Mutating an antibody Fv against a ParE-like toxin domain

The target is a ParE-like toxin domain-containing protein from Xenorhabdus: MMICHSRTPEKIMSKAKMQLNRFKQGERISRKVKCTGKQKGAYSTLKINVGAFWRLLSRDAGKNWELMTHERYNKEILK

The starting Fv, with its heavy chain (HC) and light chain (LC) each numbered sequentially: VH: EVQLVQSGPELKKPGASVKVSCKASGYTFTNNLMNWVRQAPGQGLEWMGWINPDTGEPTYADDFKGRFVFSLDTSVSTAYLQISSLKAEDTAVYYCERDDENSNWGQGTLVTVSS VL: DIQVTQSPSSLSASVGDRVTITCITSTDVDYYLNWYQQKPGKVPKLLISGYHRLQPGVPSRFSGSGSGTDFTLTISSLQPEDVATYYCLQDGSTPETFGQGTKVEIK

Computed backbone of the complex, before any changes:
Amino acid sequence: MMICHSRTPEKIMSKAKMQLNRFKQGERISRKVKCTGKQKGAYSTLKINVGAFWRLLSRDAGKNWELMTHERYNKEILK
Amino acid sequence: EVQLVQSGPELKKPGASVKVSCKASGYTFTNNLMNWVRQAPGQGLEWMGWINPDTGEPTYADDFKGRFVFSLDTSVSTAYLQISSLKAEDTAVYYCERDDENSNWGQGTLVTVSS
Amino acid sequence: DIQVTQSPSSLSASVGDRVTITCITSTDVDYYLNWYQQKPGKVPKLLISGYHRLQPGVPSRFSGSGSGTDFTLTISSLQPEDVATYYCLQDGSTPETFGQGTKVEIK
Repeated sequence: MMICHSRTPEKIMSKAKMQLNRFKQGERISRKVKCTGKQKGAYSTLKINVGAFWRLLSRDAGKNWELMTHERYNKEILK
Repeated sequence: EVQLVQSGPELKKPGASVKVSCKASGYTFTNNLMNWVRQAPGQGLEWMGWINPDTGEPTYADDFKGRFVFSLDTSVSTAYLQISSLKAEDTAVYYCERDDENSNWGQGTLVTVSS
Repeated sequence: DIQVTQSPSSLSASVGDRVTITCITSTDVDYYLNWYQQKPGKVPKLLISGYHRLQPGVPSRFSGSGSGTDFTLTISSLQPEDVATYYCLQDGSTPETFGQGTKVEIK
């Protein structure tokens, strides 16, 4: 399941869906993320890169994903 | 090493059809969008669109909606561009380009449409 | 559709000169502006993505700057091997749009 910002470029949406298909098929494209805020340690937090400037973030070990800019991602992992 | 190898040059008459191939190697074909770019002789680059090899869905620039069809055969990691009802103004080099942070281009395929 | 106006259309400069090429987009494309180099008789090559990200193996004399609608490619010290046509491409909106190109020659 993926949630995205309403202003995401069409190309980025296509790339994100392709990345999630790779993850779903077992390819090791995700990284564990060190969260420093109150979400620390509760669930396995994962990221997937979508090019240089976008990220997919999961807080539930890859069940649900949020597509965001790398700038927003950096803020999110501090929560 | 990523390689995109395109089919050889084509000489066609107006009204004919052509199918250009772009065989990919060195990466998982379904992981990247494949762009098509046209360059008429002495002219600039023109984005034609892309095909999503994961879903098979093409996206076309407005000028290329109609006679231009993107397709693929994932079993041989190959993308295709088919042009029907060829016109003289279709004379150009057609490139496939792997949409990636490091971009990879095919060598180009010259299609010449002449009476 | 986003229009991309590239200037100048051509230029001639001496080895060692600083060269500047400009792309202006009709709409804000944020950082989604890329620069390509096409040497005579060769296929295009990506130099810069995301308006400023230099591709691996591209000499450091190339740089990109700008954002939004105004973007610049700079060659700090032109070399003989930089003779080429340079194109910008916006990919922040579909359809993607190339600038018309800038032909760079040595005097």

All structures and effects described here come from computational predictions of the binding interface, and none has been measured.

1. HC L33R replaces a CDR-H1 leucine that rests against target S14 and M18. Compared with the starting design, the predicted binding outlook is negative. The variant cannot be placed reliably on the target, so there are no new contacts to read. Leucine is compact and branched, and a longer, more flexible side chain probably fits this helical surface less well.

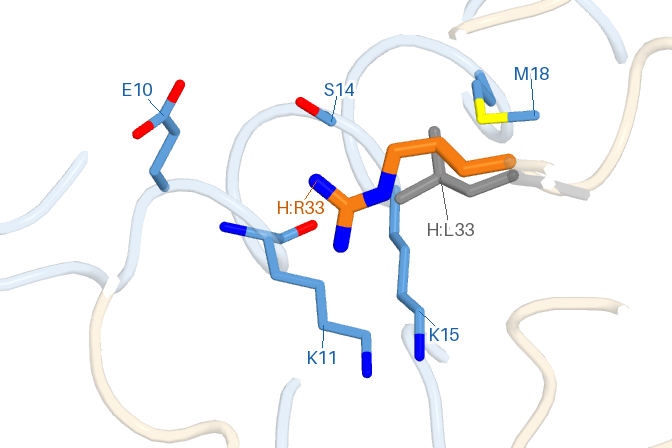
HC L33R overlaid on the earlier design's pose near target E10, K11, S14, K15 and M18, with the old side chain gray, the new one orange and target residues blue. Throughout, dashed lines are the polar contacts of just the one model drawn; the text follows the consensus of the predictions, so the two can differ.

2. LC E96D shortens a CDR-L3 glutamate that forms a salt bridge with target K11. Built from the running best, still the starting design, this variant is predicted to be the weaker binder. Its position on the target is uncertain. Aspartate keeps the charge but is a methylene shorter, which suggests that the bridge depends on reach as well as charge.

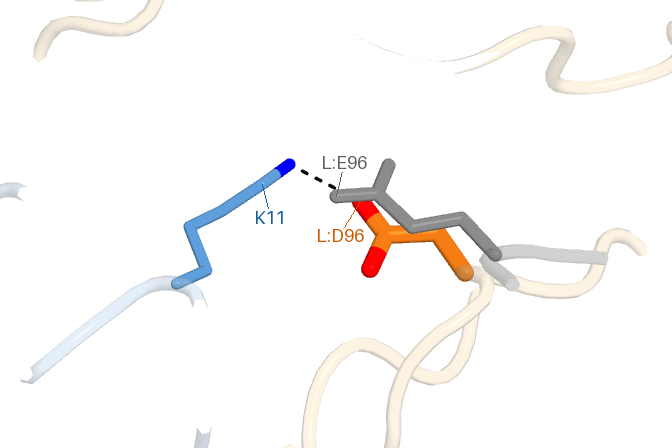
LC E96D shown with target K11.

3. LC G50A adds a methyl group to a CDR-L2 glycine that only grazes target F53. In comparison to the running best, the variant shows essentially no change in predicted affinity, and the glycine stays. The alanine does pack against F53. There seems to be room for a methyl, but so small a contact apparently adds little.

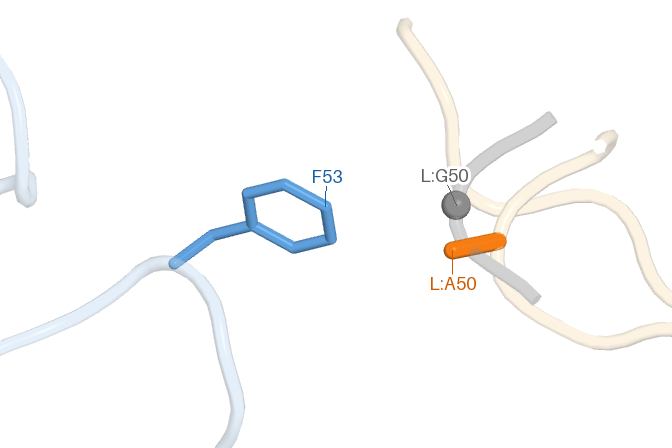
LC G50A shown with target F53.

4. HC N31D changes a CDR-H1 asparagine that hydrogen-bonds to target R22 and lies against it. The computed verdict is that the mutation destabilizes binding. No dependable pose emerges. An aspartate beside an arginine might be expected to form a salt bridge, so the known contacts do not explain the loss. The site may simply prefer an uncharged side chain.

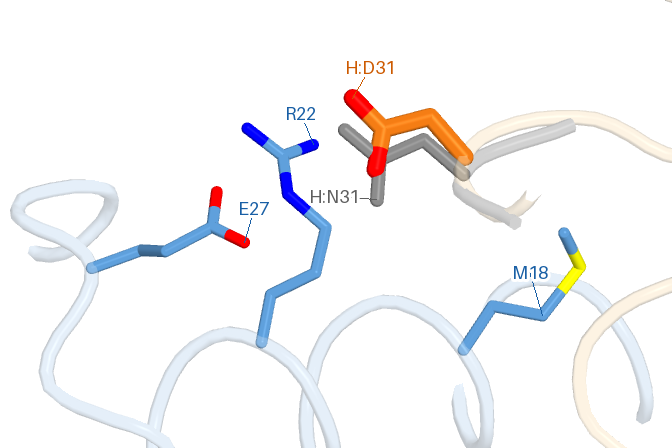
HC N31D shown with target M18, R22 and E27.

5. LC G92R puts a long side chain on a CDR-L3 glycine that makes only faint contact with target P9. The predicted outlook for binding is positive, and the variant becomes the running best. The arginine packs against P9 and hydrogen-bonds to the backbone of target R7. Loops often leave backbone groups exposed, and arginine probably suits this one by pairing a long aliphatic stem with a hydrogen-bonding tip.

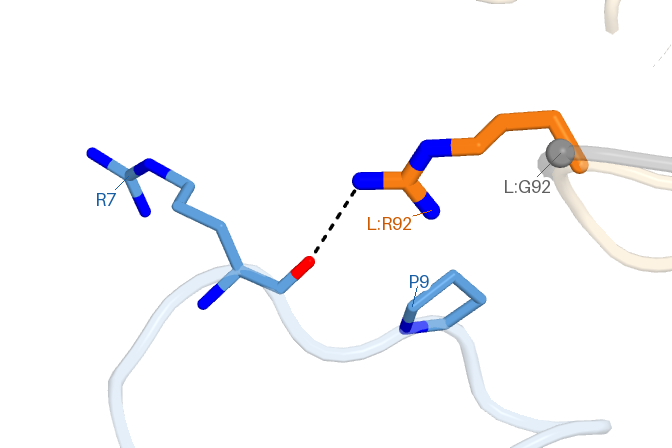
LC G92R shown with target R7 and P9.

6. HC L33M returns to the leucine that contacts target S14 and M18. Made from the running best, the variant is predicted to be a far weaker binder. The model finds no convincing way to dock it. Methionine is hydrophobic too, but like arginine it is longer and lacks leucine's fork, so shape appears to matter here beyond hydrophobicity alone.

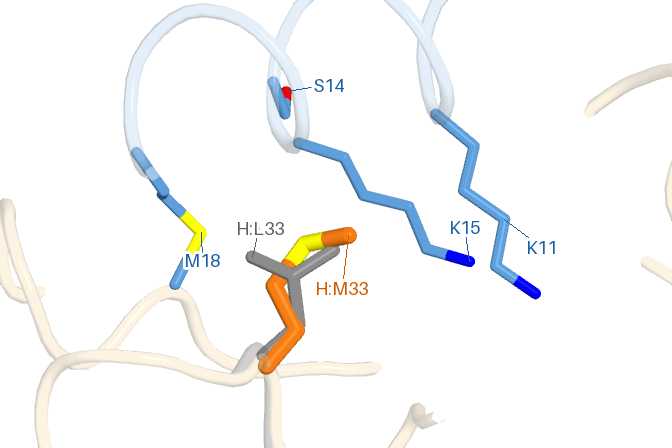
HC L33M shown with target K11, S14, K15 and M18.

7. LC G50E introduces an acid at the glycine that skims target F53. Relative to the running best, the variant shows a large loss of predicted affinity. Its binding mode is unresolved. Since alanine is tolerated, a plausible reading is that glutamate is too large and too polar for the space beside the phenyl ring.

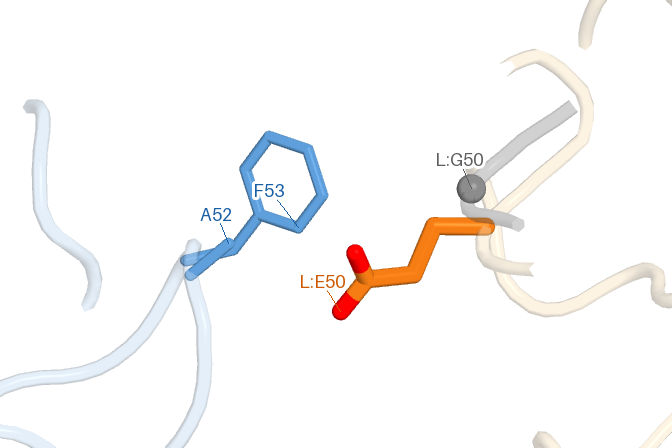
LC G50E shown with target A52 and F53.

8. HC D99Y replaces a CDR-H3 aspartate that packs against target K11 and forms salt bridges with both K11 and K15. The mutation is computed to be strongly destabilizing for binding. No trustworthy complex results. These lysines lie a helical turn apart, where a single carboxylate can serve both. Tyrosine removes that charge and adds bulk, and either effect could be costly.

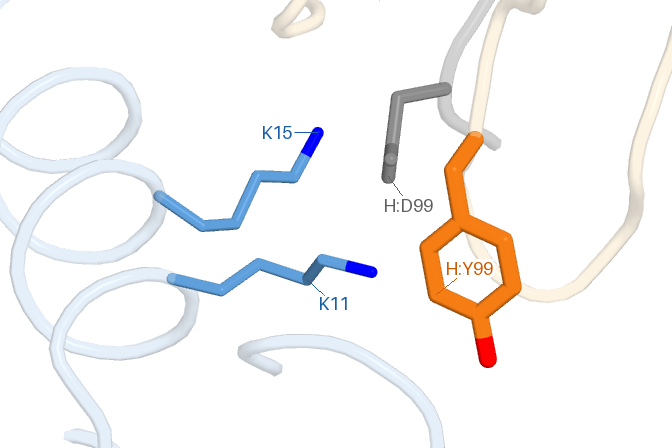
HC D99Y shown with target K11 and K15.

9. LC R92Y exchanges the arginine that contacts target P9 and the R7 backbone for an aromatic residue. The predicted binding outlook is negative, so the arginine is kept. Tyrosine preserves both interactions, also packs against R7, and makes a backbone-to-backbone hydrogen bond with target E10. LC T94 gains a backbone hydrogen bond to E10, while LC Y32 loses its packing with target I12. That loss may matter, but the contacts give no clear explanation. A longer list of contacts need not mean a better interface.

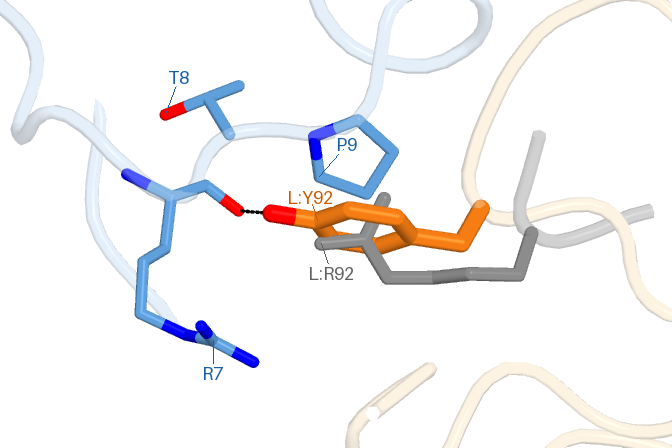
LC R92Y shown with target R7, T8 and P9.

10. HC D54I and LC Y32M are made together. The CDR-H2 aspartate hydrogen-bonds to target N21, and the CDR-L1 tyrosine packs against target P9 and I12 and hydrogen-bonds to W54. The double variant is predicted to be the stronger binder, and both mutations enter the running best. The isoleucine packs against target M18 and N21, the methionine keeps P9 and I12 without the hydrogen bond, and HC E101 no longer packs against target A52. Nonpolar side chains plausibly suit both patches, but this trial cannot divide the credit.

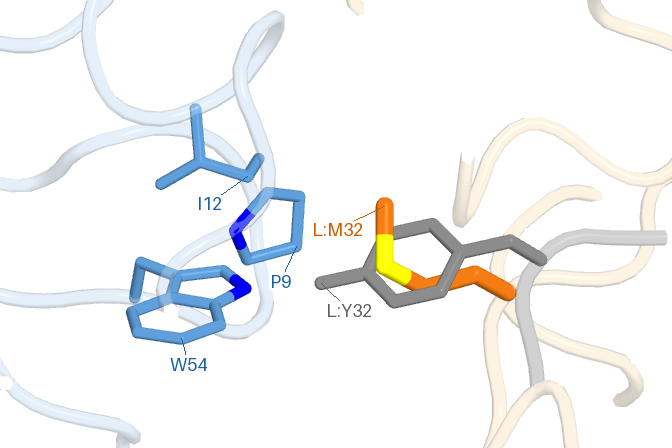
LC Y32M shown with target P9, I12 and W54.

11. LC Y31F removes the hydroxyl from a CDR-L1 tyrosine that now packs against target F53 and W54 and hydrogen-bonds to W54 and the F53 backbone. In comparison to the running best, the variant gains predicted affinity and takes its place. Phenylalanine keeps the aromatic packing and gives up the hydrogen bonds. The ring is probably what counts, and the hydroxyl's bonds may not repay the cost of taking it out of water.

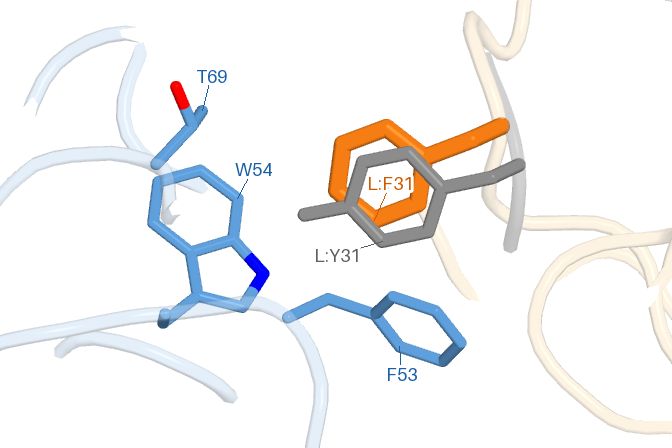
LC Y31F shown with target F53, W54 and T69.

12. LC F31R and LC S49V alter the ring that lies against target F53 and W54 and a framework serine at the fringe of F53. The computed verdict on the pair is destabilizing for binding. The arginine trades the aromatic packing for a salt bridge with target E71, while the valine remains as peripheral as the serine. The lost packing is the likelier cause, although the mutations are not tested separately.

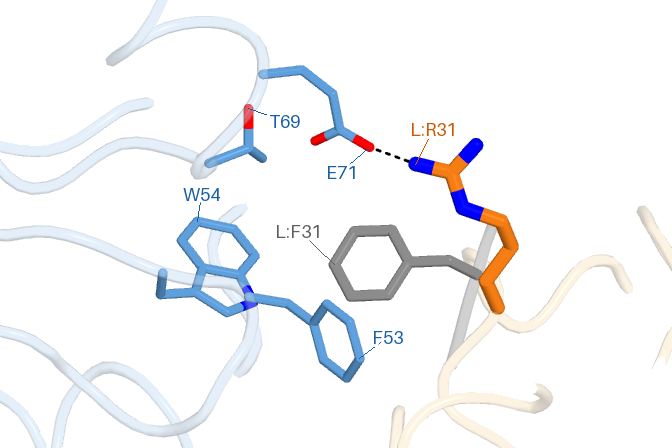
LC F31R shown with target F53, W54, T69 and E71.

13. LC S49T adds a methyl to the same framework serine, which scarcely reaches target F53. The predicted outlook is neutral, and the running best is unchanged. Threonine also just brushes F53. The position is probably too far out for a small substitution to matter.

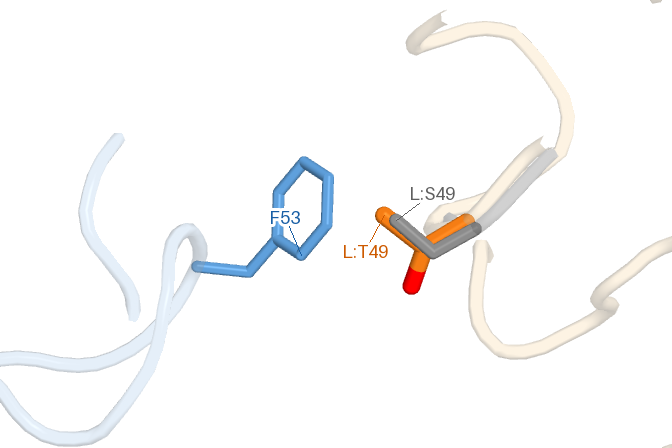
LC S49T shown with target F53.

14. HC N52R enlarges a CDR-H2 asparagine that is by now only in slight contact with target M18. The variant is predicted to bind far more weakly than the running best. It has no well-defined pose on the target. Arginine may crowd the helix or bring positive charge too close to target K17. A residue with little contact does not necessarily have free space around it.

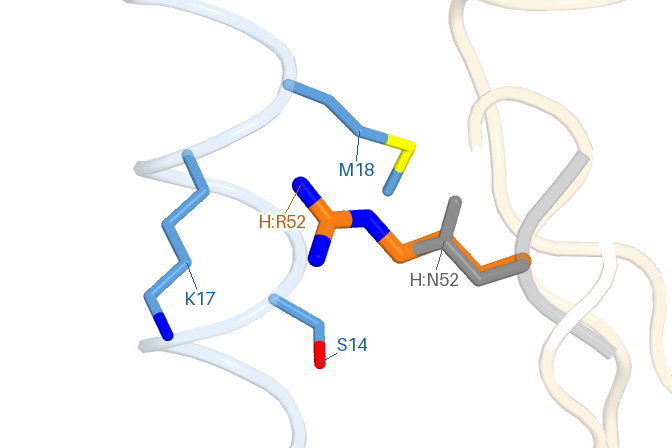
HC N52R shown with target S14, K17 and M18.

15. LC M32Y restores the original tyrosine in place of the methionine that packs against target P9 and I12. Compared with the running best, the variant shows a loss of predicted affinity. Tyrosine keeps those contacts and both packs against and hydrogen-bonds to target W54. HC L33 picks up target S14, but LC F31 loses its packing with W54, so the neighboring rings may compete for the tryptophan. This reversion isolates part of trial 10: methionine is favored, at least beside LC F31, while HC D54I remains untested alone.

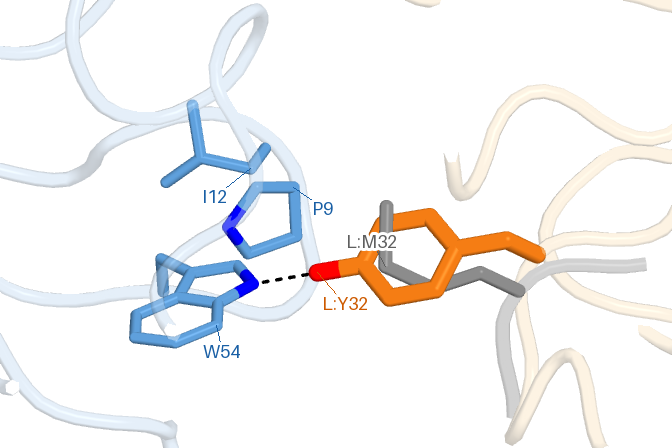
LC M32Y shown with target P9, I12 and W54.

16. HC N31T and HC E101D change an asparagine that now only packs against target R22 and a CDR-H3 glutamate that hydrogen-bonds to the target A52 backbone. Together they are computed to be neutral for binding, and neither is carried forward. Threonine keeps the R22 contact, and aspartate keeps the hydrogen bond while packing against target G51 and A52. Each seems able to do its predecessor's job, though opposing effects could be cancelling.

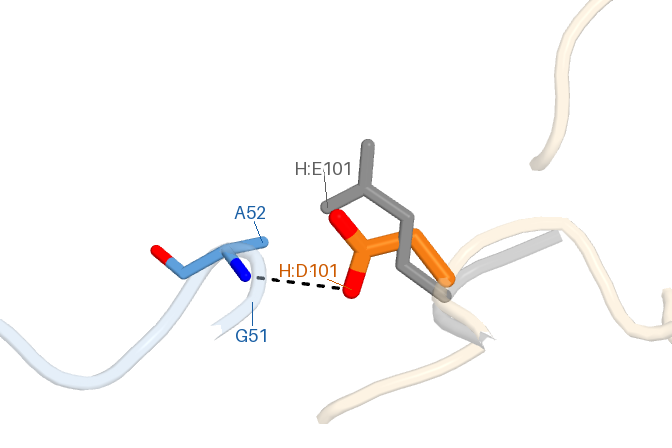
HC E101D shown with target G51 and A52.

17. LC G50N places an amide at the glycine on the edge of target F53. The predicted binding outlook is negative. Asparagine packs against F53, and HC E101 gains contact with target G51. With alanine neutral and glutamate strongly unfavorable, the likely lesson is that this site accepts small side chains and resists larger polar ones, even when they make contact.

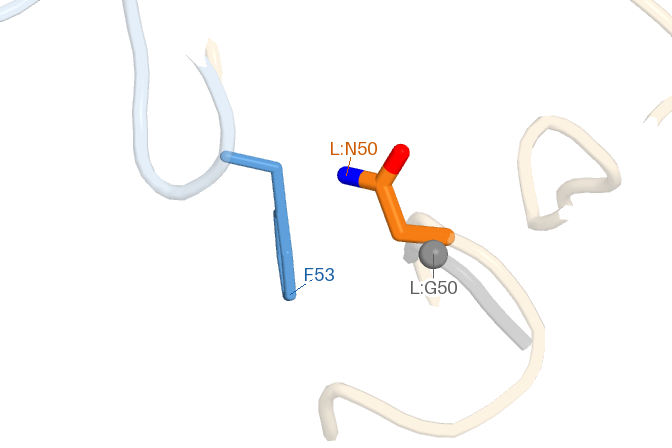
LC G50N shown with target F53.

The best design overall comes from trial 11 and carries HC D54I with LC Y31F, Y32M and G92R. Its interface is modelled with confidence, and it is predicted to bind far better than the starting design.

Its sequence is: VH: EVQLVQSGPELKKPGASVKVSCKASGYTFTNNLMNWVRQAPGQGLEWMGWINPITGEPTYADDFKGRFVFSLDTSVSTAYLQISSLKAEDTAVYYCERDDENSNWGQGTLVTVSS VL: DIQVTQSPSSLSASVGDRVTITCITSTDVDFMLNWYQQKPGKVPKLLISGYHRLQPGVPSRFSGSGSGTDFTLTISSLQPEDVATYYCLQDRSTPETFGQGTKVEIK

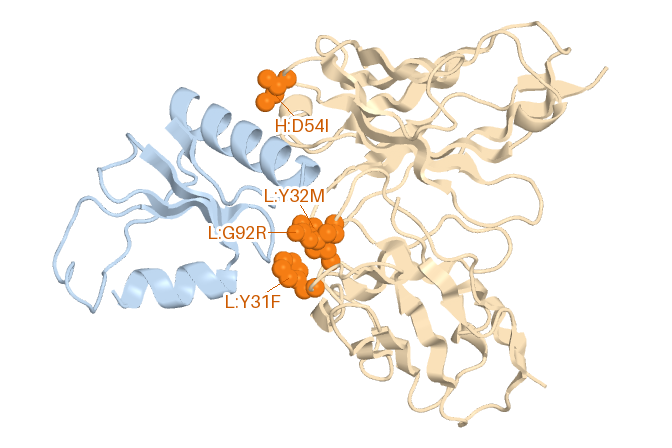
The whole final complex, with the target pale blue, the binder pale orange and side chains that differ from the start as orange spheres.

Against this target, the predictions favor acidic residues around the helical lysines. HC D99 bridges target K11 and K15, and LC D91 and E96 also pair with K11, with glutamate's full length preferred at LC 96. Nearby, HC W50 packs against target K11, and LC T94 hydrogen-bonds to target E10.

Around that charged center, they favor well-fitted nonpolar side chains: leucine at HC 33 against target M18, phenylalanine at LC 31 against target F53 and W54, and methionine at LC 32 against target P9 and I12. Isoleucine at HC 54 covers target M18 and N21, though its own contribution is unknown. The target's loops offer backbone hydrogen bonds, at R7 to an arginine at LC 92 and at A52 to an acid at HC 101.

The predictions argue against removing or shortening the acids that meet target K11, lengthening HC 33, and placing aspartate at HC 31, arginine at HC 52 or a larger polar residue at LC 50. They also disfavor tyrosine at LC 31, 32 and 92, despite the hydrogen bonds it makes at each.